The target is a bacterial ArsR family transcriptional regulator.

Target sequence: MESATATRMFEALSSPVRLAVFRRLVREGPEGMVASAIAEALDLPPTNLSFHLKNLSQAGLVSATQEGRFQRYRAHVEVMVELISYLAEDCCAGAFEQCIELPLPTAPGRRRSTTRPARPVTRPTR

Starting nanobody, numbered sequentially like the target: QVQLQESGGGLVQPGGSLRLSCAASGSLFRLDIMGWYRQAPGKQRELVAAIASNDDAIYADSVKGRFTISRDNAKNTVYLQMNSLKPEDTAVYYCTANRDDDAYEYWGQGTQVTVSS

In silico complex, binder last:
């Protein structure tokens, strides 16, 4: 990822409104949202939302597809992951073990398993 | 109550220029997005340009490079400089304004722009 590309994305996300729009679309997932639903969910005037969606789209953070008379918007999650990876590359001057605990988002409804299969083998009794 | 007053419309020859102005009055708060729509007879109203208080602007593809939106935050006024005008730009132009924390959108009465050869 180029530095100029990353800068444009951060500039687009520096608005509280655009950040809220982007995060709402990330939460919605691959289905995305039609523009009218976004405006209703965030209580925004249509022109205000159109302005912010255009800004996000020009930065490469969202995309729109036409569904009949409606525009459906989706977050570019892969681009978001690329931006996060750009910030984290060469972490700790190459000493990655010092940054191994970076929090990463997990898929919705998935949890880390701590359950181990029941084993019939011997148990320590010491 | 916020009121929007447009001015600067009129009749112009193709290739000519006009400058539209829209002053907002009656607001105690800065308007976050100000903009211009237009509506030609028998057509749907379309966004022409919009500008935020930090001067970030967006334009319809049909007017990029020909129209420039600007604003004066101290006067709560937005401007649309229209250059290289075409007959297709003939429409009633409406000023709009809104805030990021309010669902309501304010509209002016409209000003006629006519481009005729």
């Amino acid at each position: 990822m180029e530095s100029a590309t990353a800068t444009r994305m951060f500039e687009a996300l520096s608005s509280p409104v655009r950040l809220a729009v982007f995060r709402r679309l990330v939460r919605e997932g691959p289905e995305g949202m039609v523009a009218s639903a976004i405006a209703e969910a965030l209580d925004l005037p249509p022109t205000n939302l159109s302005f912010h969606l255009k800004n996000l789209s020009q930065a490469g953070l969202v995309s729109a597809t036409q569904e009949g008379r409606f525009q459906r918007y989706r977050a570019h999650v892969e681009v978001m992951v690329e931006l996060i990876s750009y910030l984290a590359e060469d972490c700790c001057a190459g000493a990655f073990e010092q940054c191994i605990e970076l929090p990463l988002p997990t898929a919705p409804g998935r949890r880390r398993s701590t359950t181990r299969p029941a084993r019939p083998v011997t148990r320590p009794t010491r | 109550q916020v009121q929007l007053q447009e001015s600067g419309g009129g009749l112009v020859q193709p290739g000519g220029s006009l400058r539209l102005s829209c002053a907002a009055s009656g607001s105690l708060f800065r308007l976050d997005i100000m903009g211009w729509y237009r509506q030609a007879p028998g057509k749907q109203r379309e966004l022409v340009a919009a500008i935020a208080s930090n001067d970030d602007a967006i334009y319809a593809d049909s007017v990029k490079g020909r129209f420039t939106i600007s604003r004066d935050n101290a006067k709560n006024t937005v401007y649309l400089q229209m250059n290289s005008l075409k007959p297709e730009d003939t429409a009633v132009y409406y000023c709009t304004a809104n805030r990021d924390d309010d669902a309501y959108e304010y509209w002016g009465q409209g000003t006629q722009v006519t481009v005729s050869s």

All structures and outcomes here are computed predictions, untested by experiment.

The first design has glutamine in place of Ile58, in the nanobody's CDR2, and is predicted to bind worse than the starting sequence, which remains the template. Isoleucine rests against the target's Phe51 and Lys54, whereas the glutamine design finds no reliable binding pose. A polar amide is probably a poor substitute for hydrocarbon beside an aromatic ring.

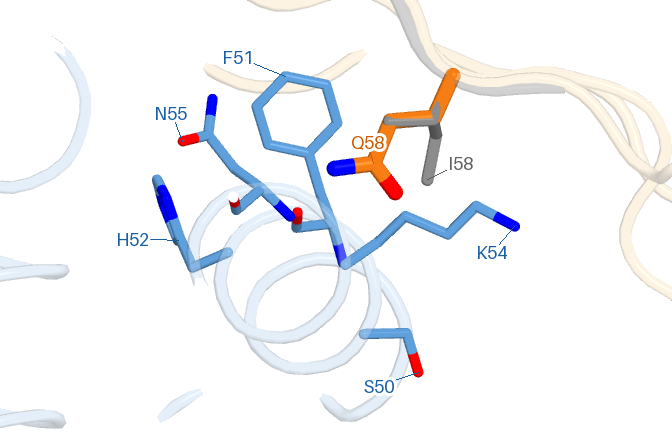
Glutamine (orange) in place of Ile58 (gray), laid onto the template's pose, near target residues (blue) including Phe51 and Lys54. The close-ups each come from a single predicted structure, whose polar contacts are dashed; the text counts only contacts that most of the models share.

With glutamine in place of the neighboring Ala57, computed binding goes down. The alanine only grazes the target's Phe51, yet the mutant cannot be placed with confidence. So faint a contact does little to explain the loss.

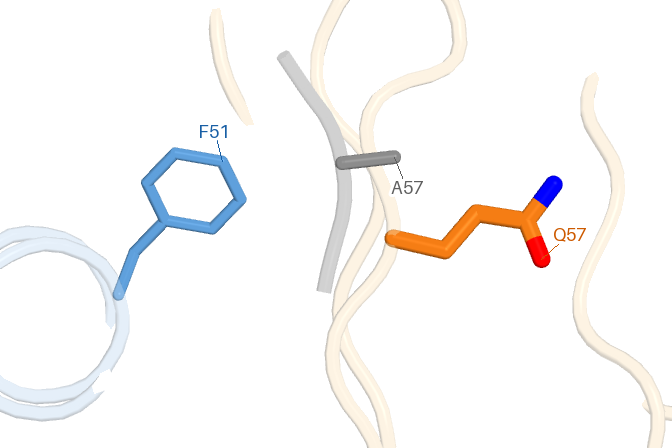
Glutamine in place of Ala57, with the target's Phe51.

Threonine in place of Ala103, in CDR3, leaves predicted binding about the same. Both residues lie against Asp43 in a target loop. The added hydroxyl forms no hydrogen bond with the target, and the template keeps alanine.

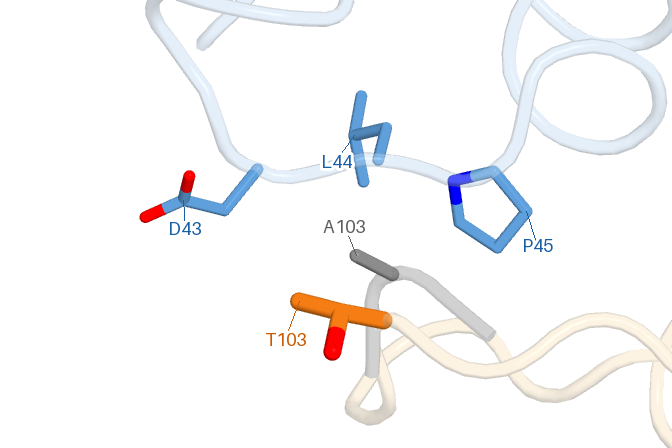
Threonine in place of Ala103, with the target's Asp43, Leu44 and Pro45.

Glycine in place of Ala103 also makes little difference to the score. It merely brushes the target's Asp43 and Pro45, while the binder's Glu105 loses its packing on the target's Thr47 and its hydrogen bond to that residue's backbone. Alanine stays, though its methyl group appears to contribute little.

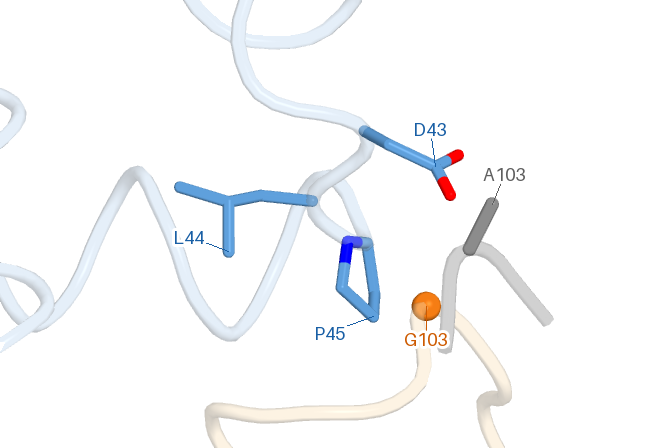
Glycine in place of Ala103, beside the target's Asp43 and Pro45.

Aspartate in place of Glu105, in CDR3, is predicted to strengthen binding, and this design becomes the template. The shorter acid preserves the packing on the target's Pro45 and Thr47 and the hydrogen bonds to Thr47, backbone included.

The differences lie elsewhere. The binder's Asp32 gains a hydrogen bond to Asn48, its Ile58 reaches Asn55, and its Asp61 forms a salt bridge with Lys54. Meanwhile, the binder's Asp100 gives up its packing on Val17 and its hydrogen bonds to Asn48 and His52. Holding Thr47 with a shorter side chain may let the nanobody settle more favorably along the target's helix.

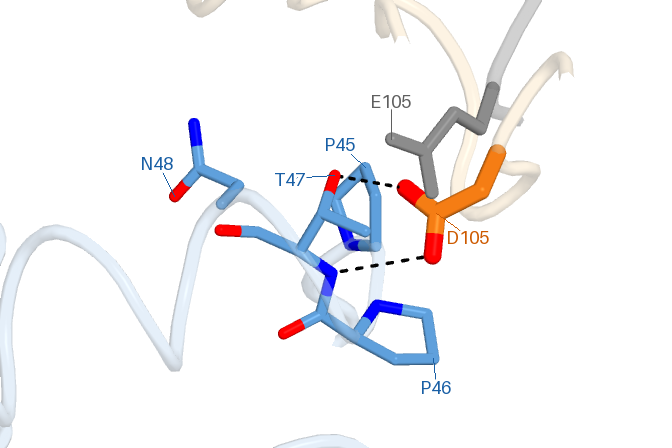
Aspartate in place of Glu105, with the target's Pro45, Thr47 and Asn48.

Serine in place of Thr96, at the base of CDR3, is inferior to the new template by the score. Threonine packs against the target's Thr47, but serine scarcely reaches it. Since both carry a hydroxyl, the missing methyl group is the likely cause.

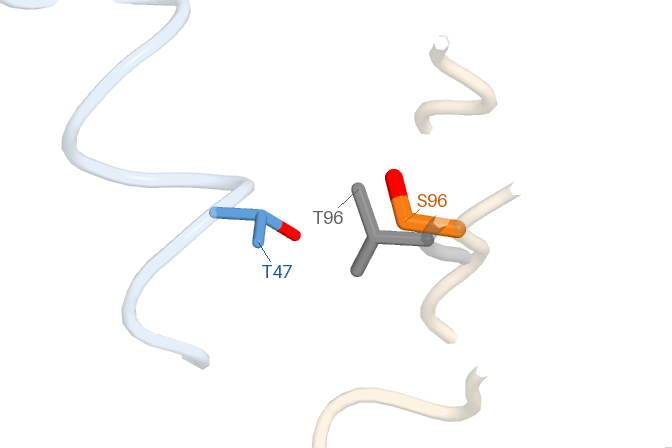
Serine in place of Thr96, with the target's Thr47.

Histidine in place of Asn98, also in CDR3, sends computed binding sharply down. The asparagine nestles against the target's Pro45 and Asn48 and hydrogen-bonds to Thr47. With histidine, no dependable pose emerges. Its ring can form hydrogen bonds too, but probably lacks the size and geometry that this spot requires.

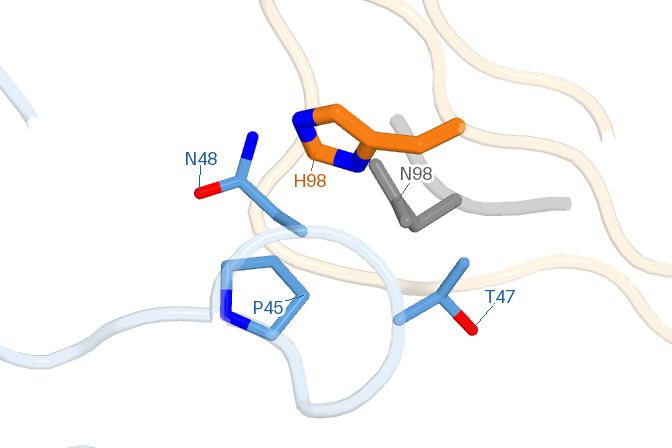
Histidine in place of Asn98, with the target's Pro45, Thr47 and Asn48.

Isoleucine in place of CDR3's Asp102 is expected to hurt binding. Either residue makes only glancing contact with the target's Pro45. The binder's Asp100 regains its contact with Val17 and its hydrogen bond to Asn48, while its Asp32 loses the bond to Asn48 and its Ile58 leaves Asn55. This partly reverses the rearrangement seen with Asp105, suggesting an indirect effect through the loop's shape.

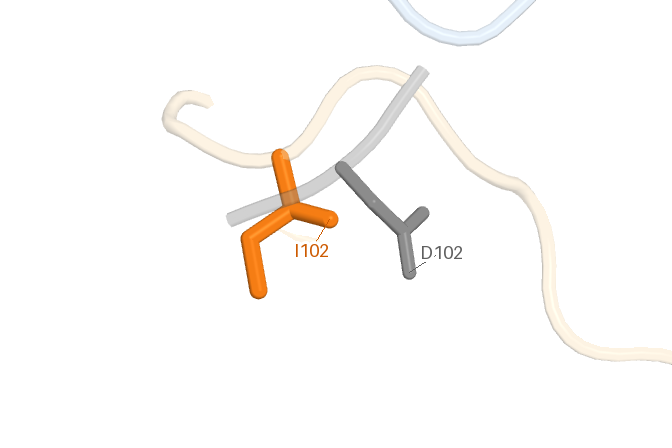
Isoleucine in place of Asp102, with no target residue close enough to be drawn.

With asparagine in place of Ala103, computed binding goes up, and the mutation joins Asp105 in the template. Alanine simply rests on the target's Asp43. Asparagine keeps that contact, adds a hydrogen bond to Asp43 and packs against Pro45 as well. Its amide seems to offer a donor at the right reach, which neither threonine nor glycine supplied in the earlier template.

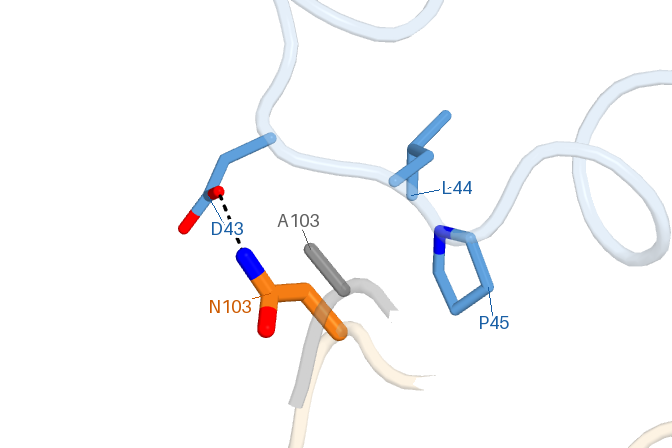
Asparagine in place of Ala103, with the target's Asp43, Leu44 and Pro45.

Tryptophan in place of Ala50, in CDR2, is predicted to weaken binding greatly. Alanine sits against the target's Phe51, while the indole spreads over Thr47, Ser50 and Phe51, and the pose shifts. The binder's Asp56 now pairs with Arg18 and packs on Phe51, and its Asn98 trades packing on Pro45 for Thr47. The binder also loses the packing of Tyr37 on Thr47 and the salt bridge from Asp61 to Lys54. The large ring apparently gains its contacts by displacing a better fit.

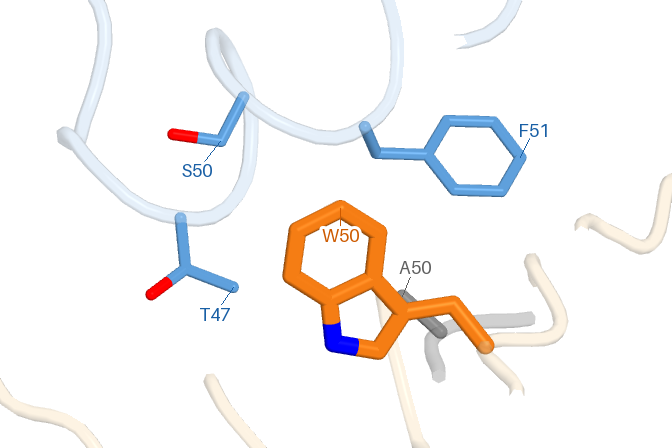
Tryptophan in place of Ala50, with the target's Thr47, Ser50 and Phe51.

A design with leucine in place of CDR2's Ile51 is predicted to bind far worse. Both isomers are at the very edge of contact with the target's Phe51, and the binder's Tyr37 even gains a hydrogen bond to the target's Ser50. The contacts do not account for the result. Position 51 usually faces into a nanobody's fold, so altered branching might disturb the support for CDR2.

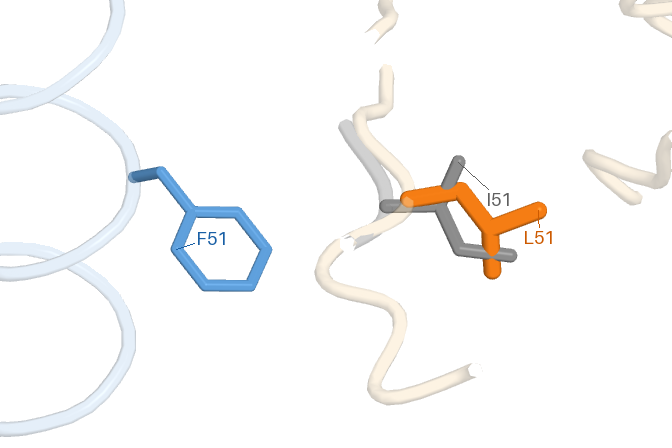
Leucine in place of Ile51, with the target's Phe51.

Aspartate in place of Asn98 is far inferior by the score. In the current template, the asparagine lies against the target's Pro45 and hydrogen-bonds to both Thr47 and Asn48, while the mutant yields no trustworthy pose. Aspartate has nearly the same shape, but exchanges a hydrogen-bond donor for a negative charge, so shape alone seems insufficient.

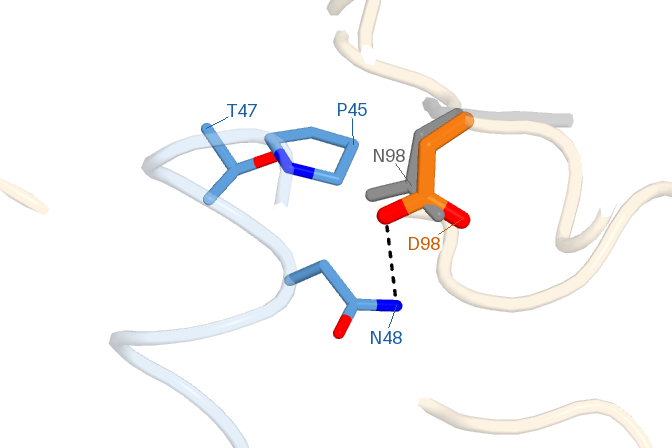
Aspartate in place of Asn98, near the target's Pro45, Thr47 and Asn48.

Isoleucine in place of Asn98 is likewise expected to hurt badly, and again the complex has no well-defined arrangement. A hydrocarbon side chain cannot reproduce the hydrogen bonds to the target's Thr47 and Asn48. Together, the substitutions here suggest a need for a compact, neutral group that can both donate and accept.

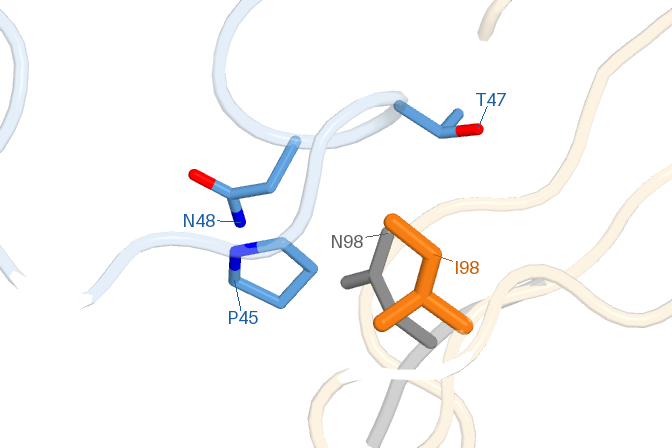
Isoleucine in place of Asn98, beside the target's Pro45, Thr47 and Asn48.

Computed binding goes steeply down with tryptophan in place of Asp56, in CDR2. The aspartate only skims the target's Phe51, and the tryptophan design does not dock convincingly. Added bulk or lost charge could be responsible, but the contacts do not say which.

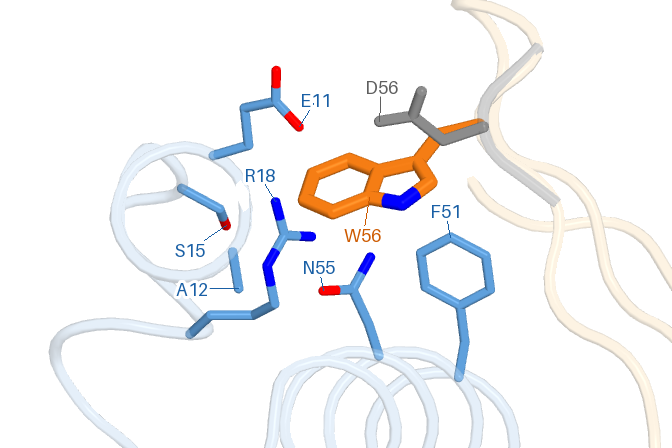
Tryptophan in place of Asp56, laid onto the template's pose, with target residues including Arg18, Phe51 and Asn55.

Valine in place of Ile58 is superior by the score and is carried into the template. Although one carbon smaller, it packs on the same target residues, Phe51, Lys54 and Asn55, so the contacts offer no direct explanation. Taken with the glutamine design, the result suggests that this part of the helix favors a compact, nonpolar partner.

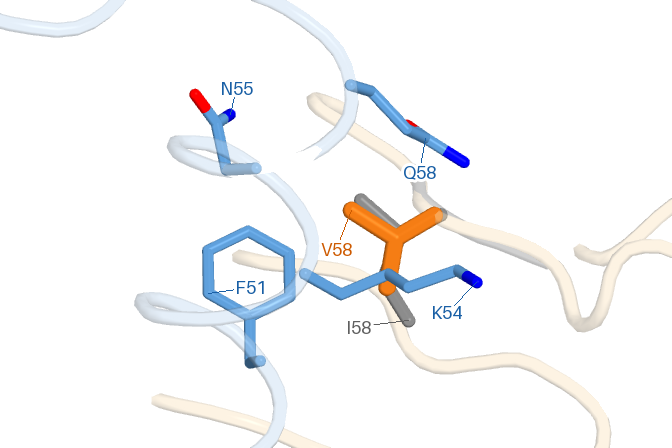
Valine in place of Ile58, with the target's Phe51, Lys54, Asn55 and Gln58.

Tyrosine in place of Ile33, in CDR1, is predicted to weaken binding severely. Isoleucine fits against the target's Asn48 and Phe51, but with tyrosine no credible pose is found. The long, rigid ring probably crowds a space that suits a branched aliphatic side chain.

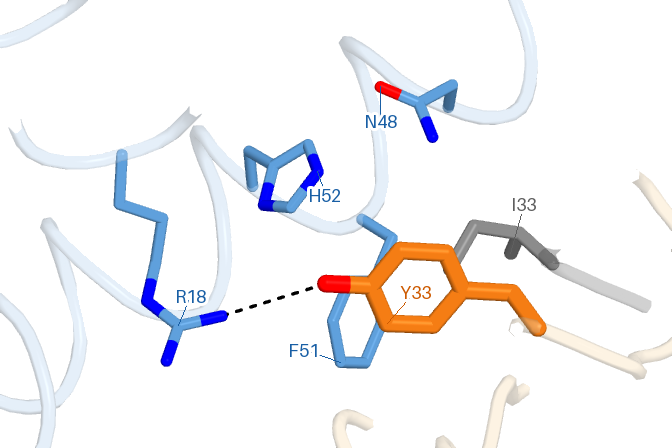
Tyrosine in place of Ile33, with the target's Arg18, Asn48, Phe51 and His52.

With leucine in place of the adjacent Asp32, the nanobody is predicted to bind much worse. Aspartate hydrogen-bonds to the target's Asn48, whereas leucine keeps no consistent contact with the target. The likely cost is the loss of an acceptor for the Asn48 amide.

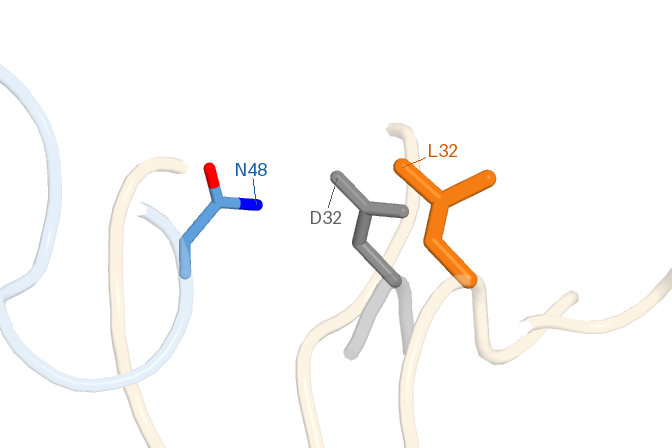
Leucine in place of Asp32, with the target's Asn48.

The best design overall combines aspartate in place of Glu105, asparagine in place of Ala103 and valine in place of Ile58. It is predicted to bind far better than the starting nanobody, although confidence in its modelled interface is only moderate.

Final sequence: QVQLQESGGGLVQPGGSLRLSCAASGSLFRLDIMGWYRQAPGKQRELVAAIASNDDAVYADSVKGRFTISRDNAKNTVYLQMNSLKPEDTAVYYCTANRDDDNYDYWGQGTQVTVSS

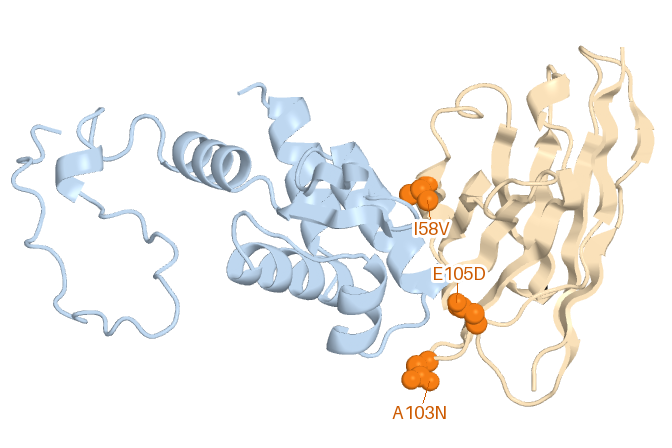
The final complex, with the target in pale blue, the binder in pale orange and the side chains that differ from the start as orange spheres.

Around the target's Asp43, Pro45, Thr47 and Asn48, the predictions favor short polar side chains on the binder: Asn103 to bond with Asp43, Asp105 with Thr47, Asp32 with Asn48, and Asn98 with both Thr47 and Asn48. The binder's Thr96, Tyr37 and Trp107 add packing on Thr47.

Around the target's Phe51, they favor small to medium nonpolar side chains, supplied by the binder's Ile33, Ala50, Ala52 and Val58. The final model also has a salt bridge from the binder's Asp61 to Lys54, and hydrogen bonds from its Tyr37 to Ser50 and from its Tyr59 backbone to Gln58, though none of these binder residues is tested by mutation.

The predictions argue against large aromatic rings at binder positions 33, 50 and 56, glutamine at 57 or 58, trimming Thr96 to serine, and giving up the polar groups of Asp32 or Asn98. They also favor keeping the binder's Ile51 and Asp102, even though these hardly meet the target.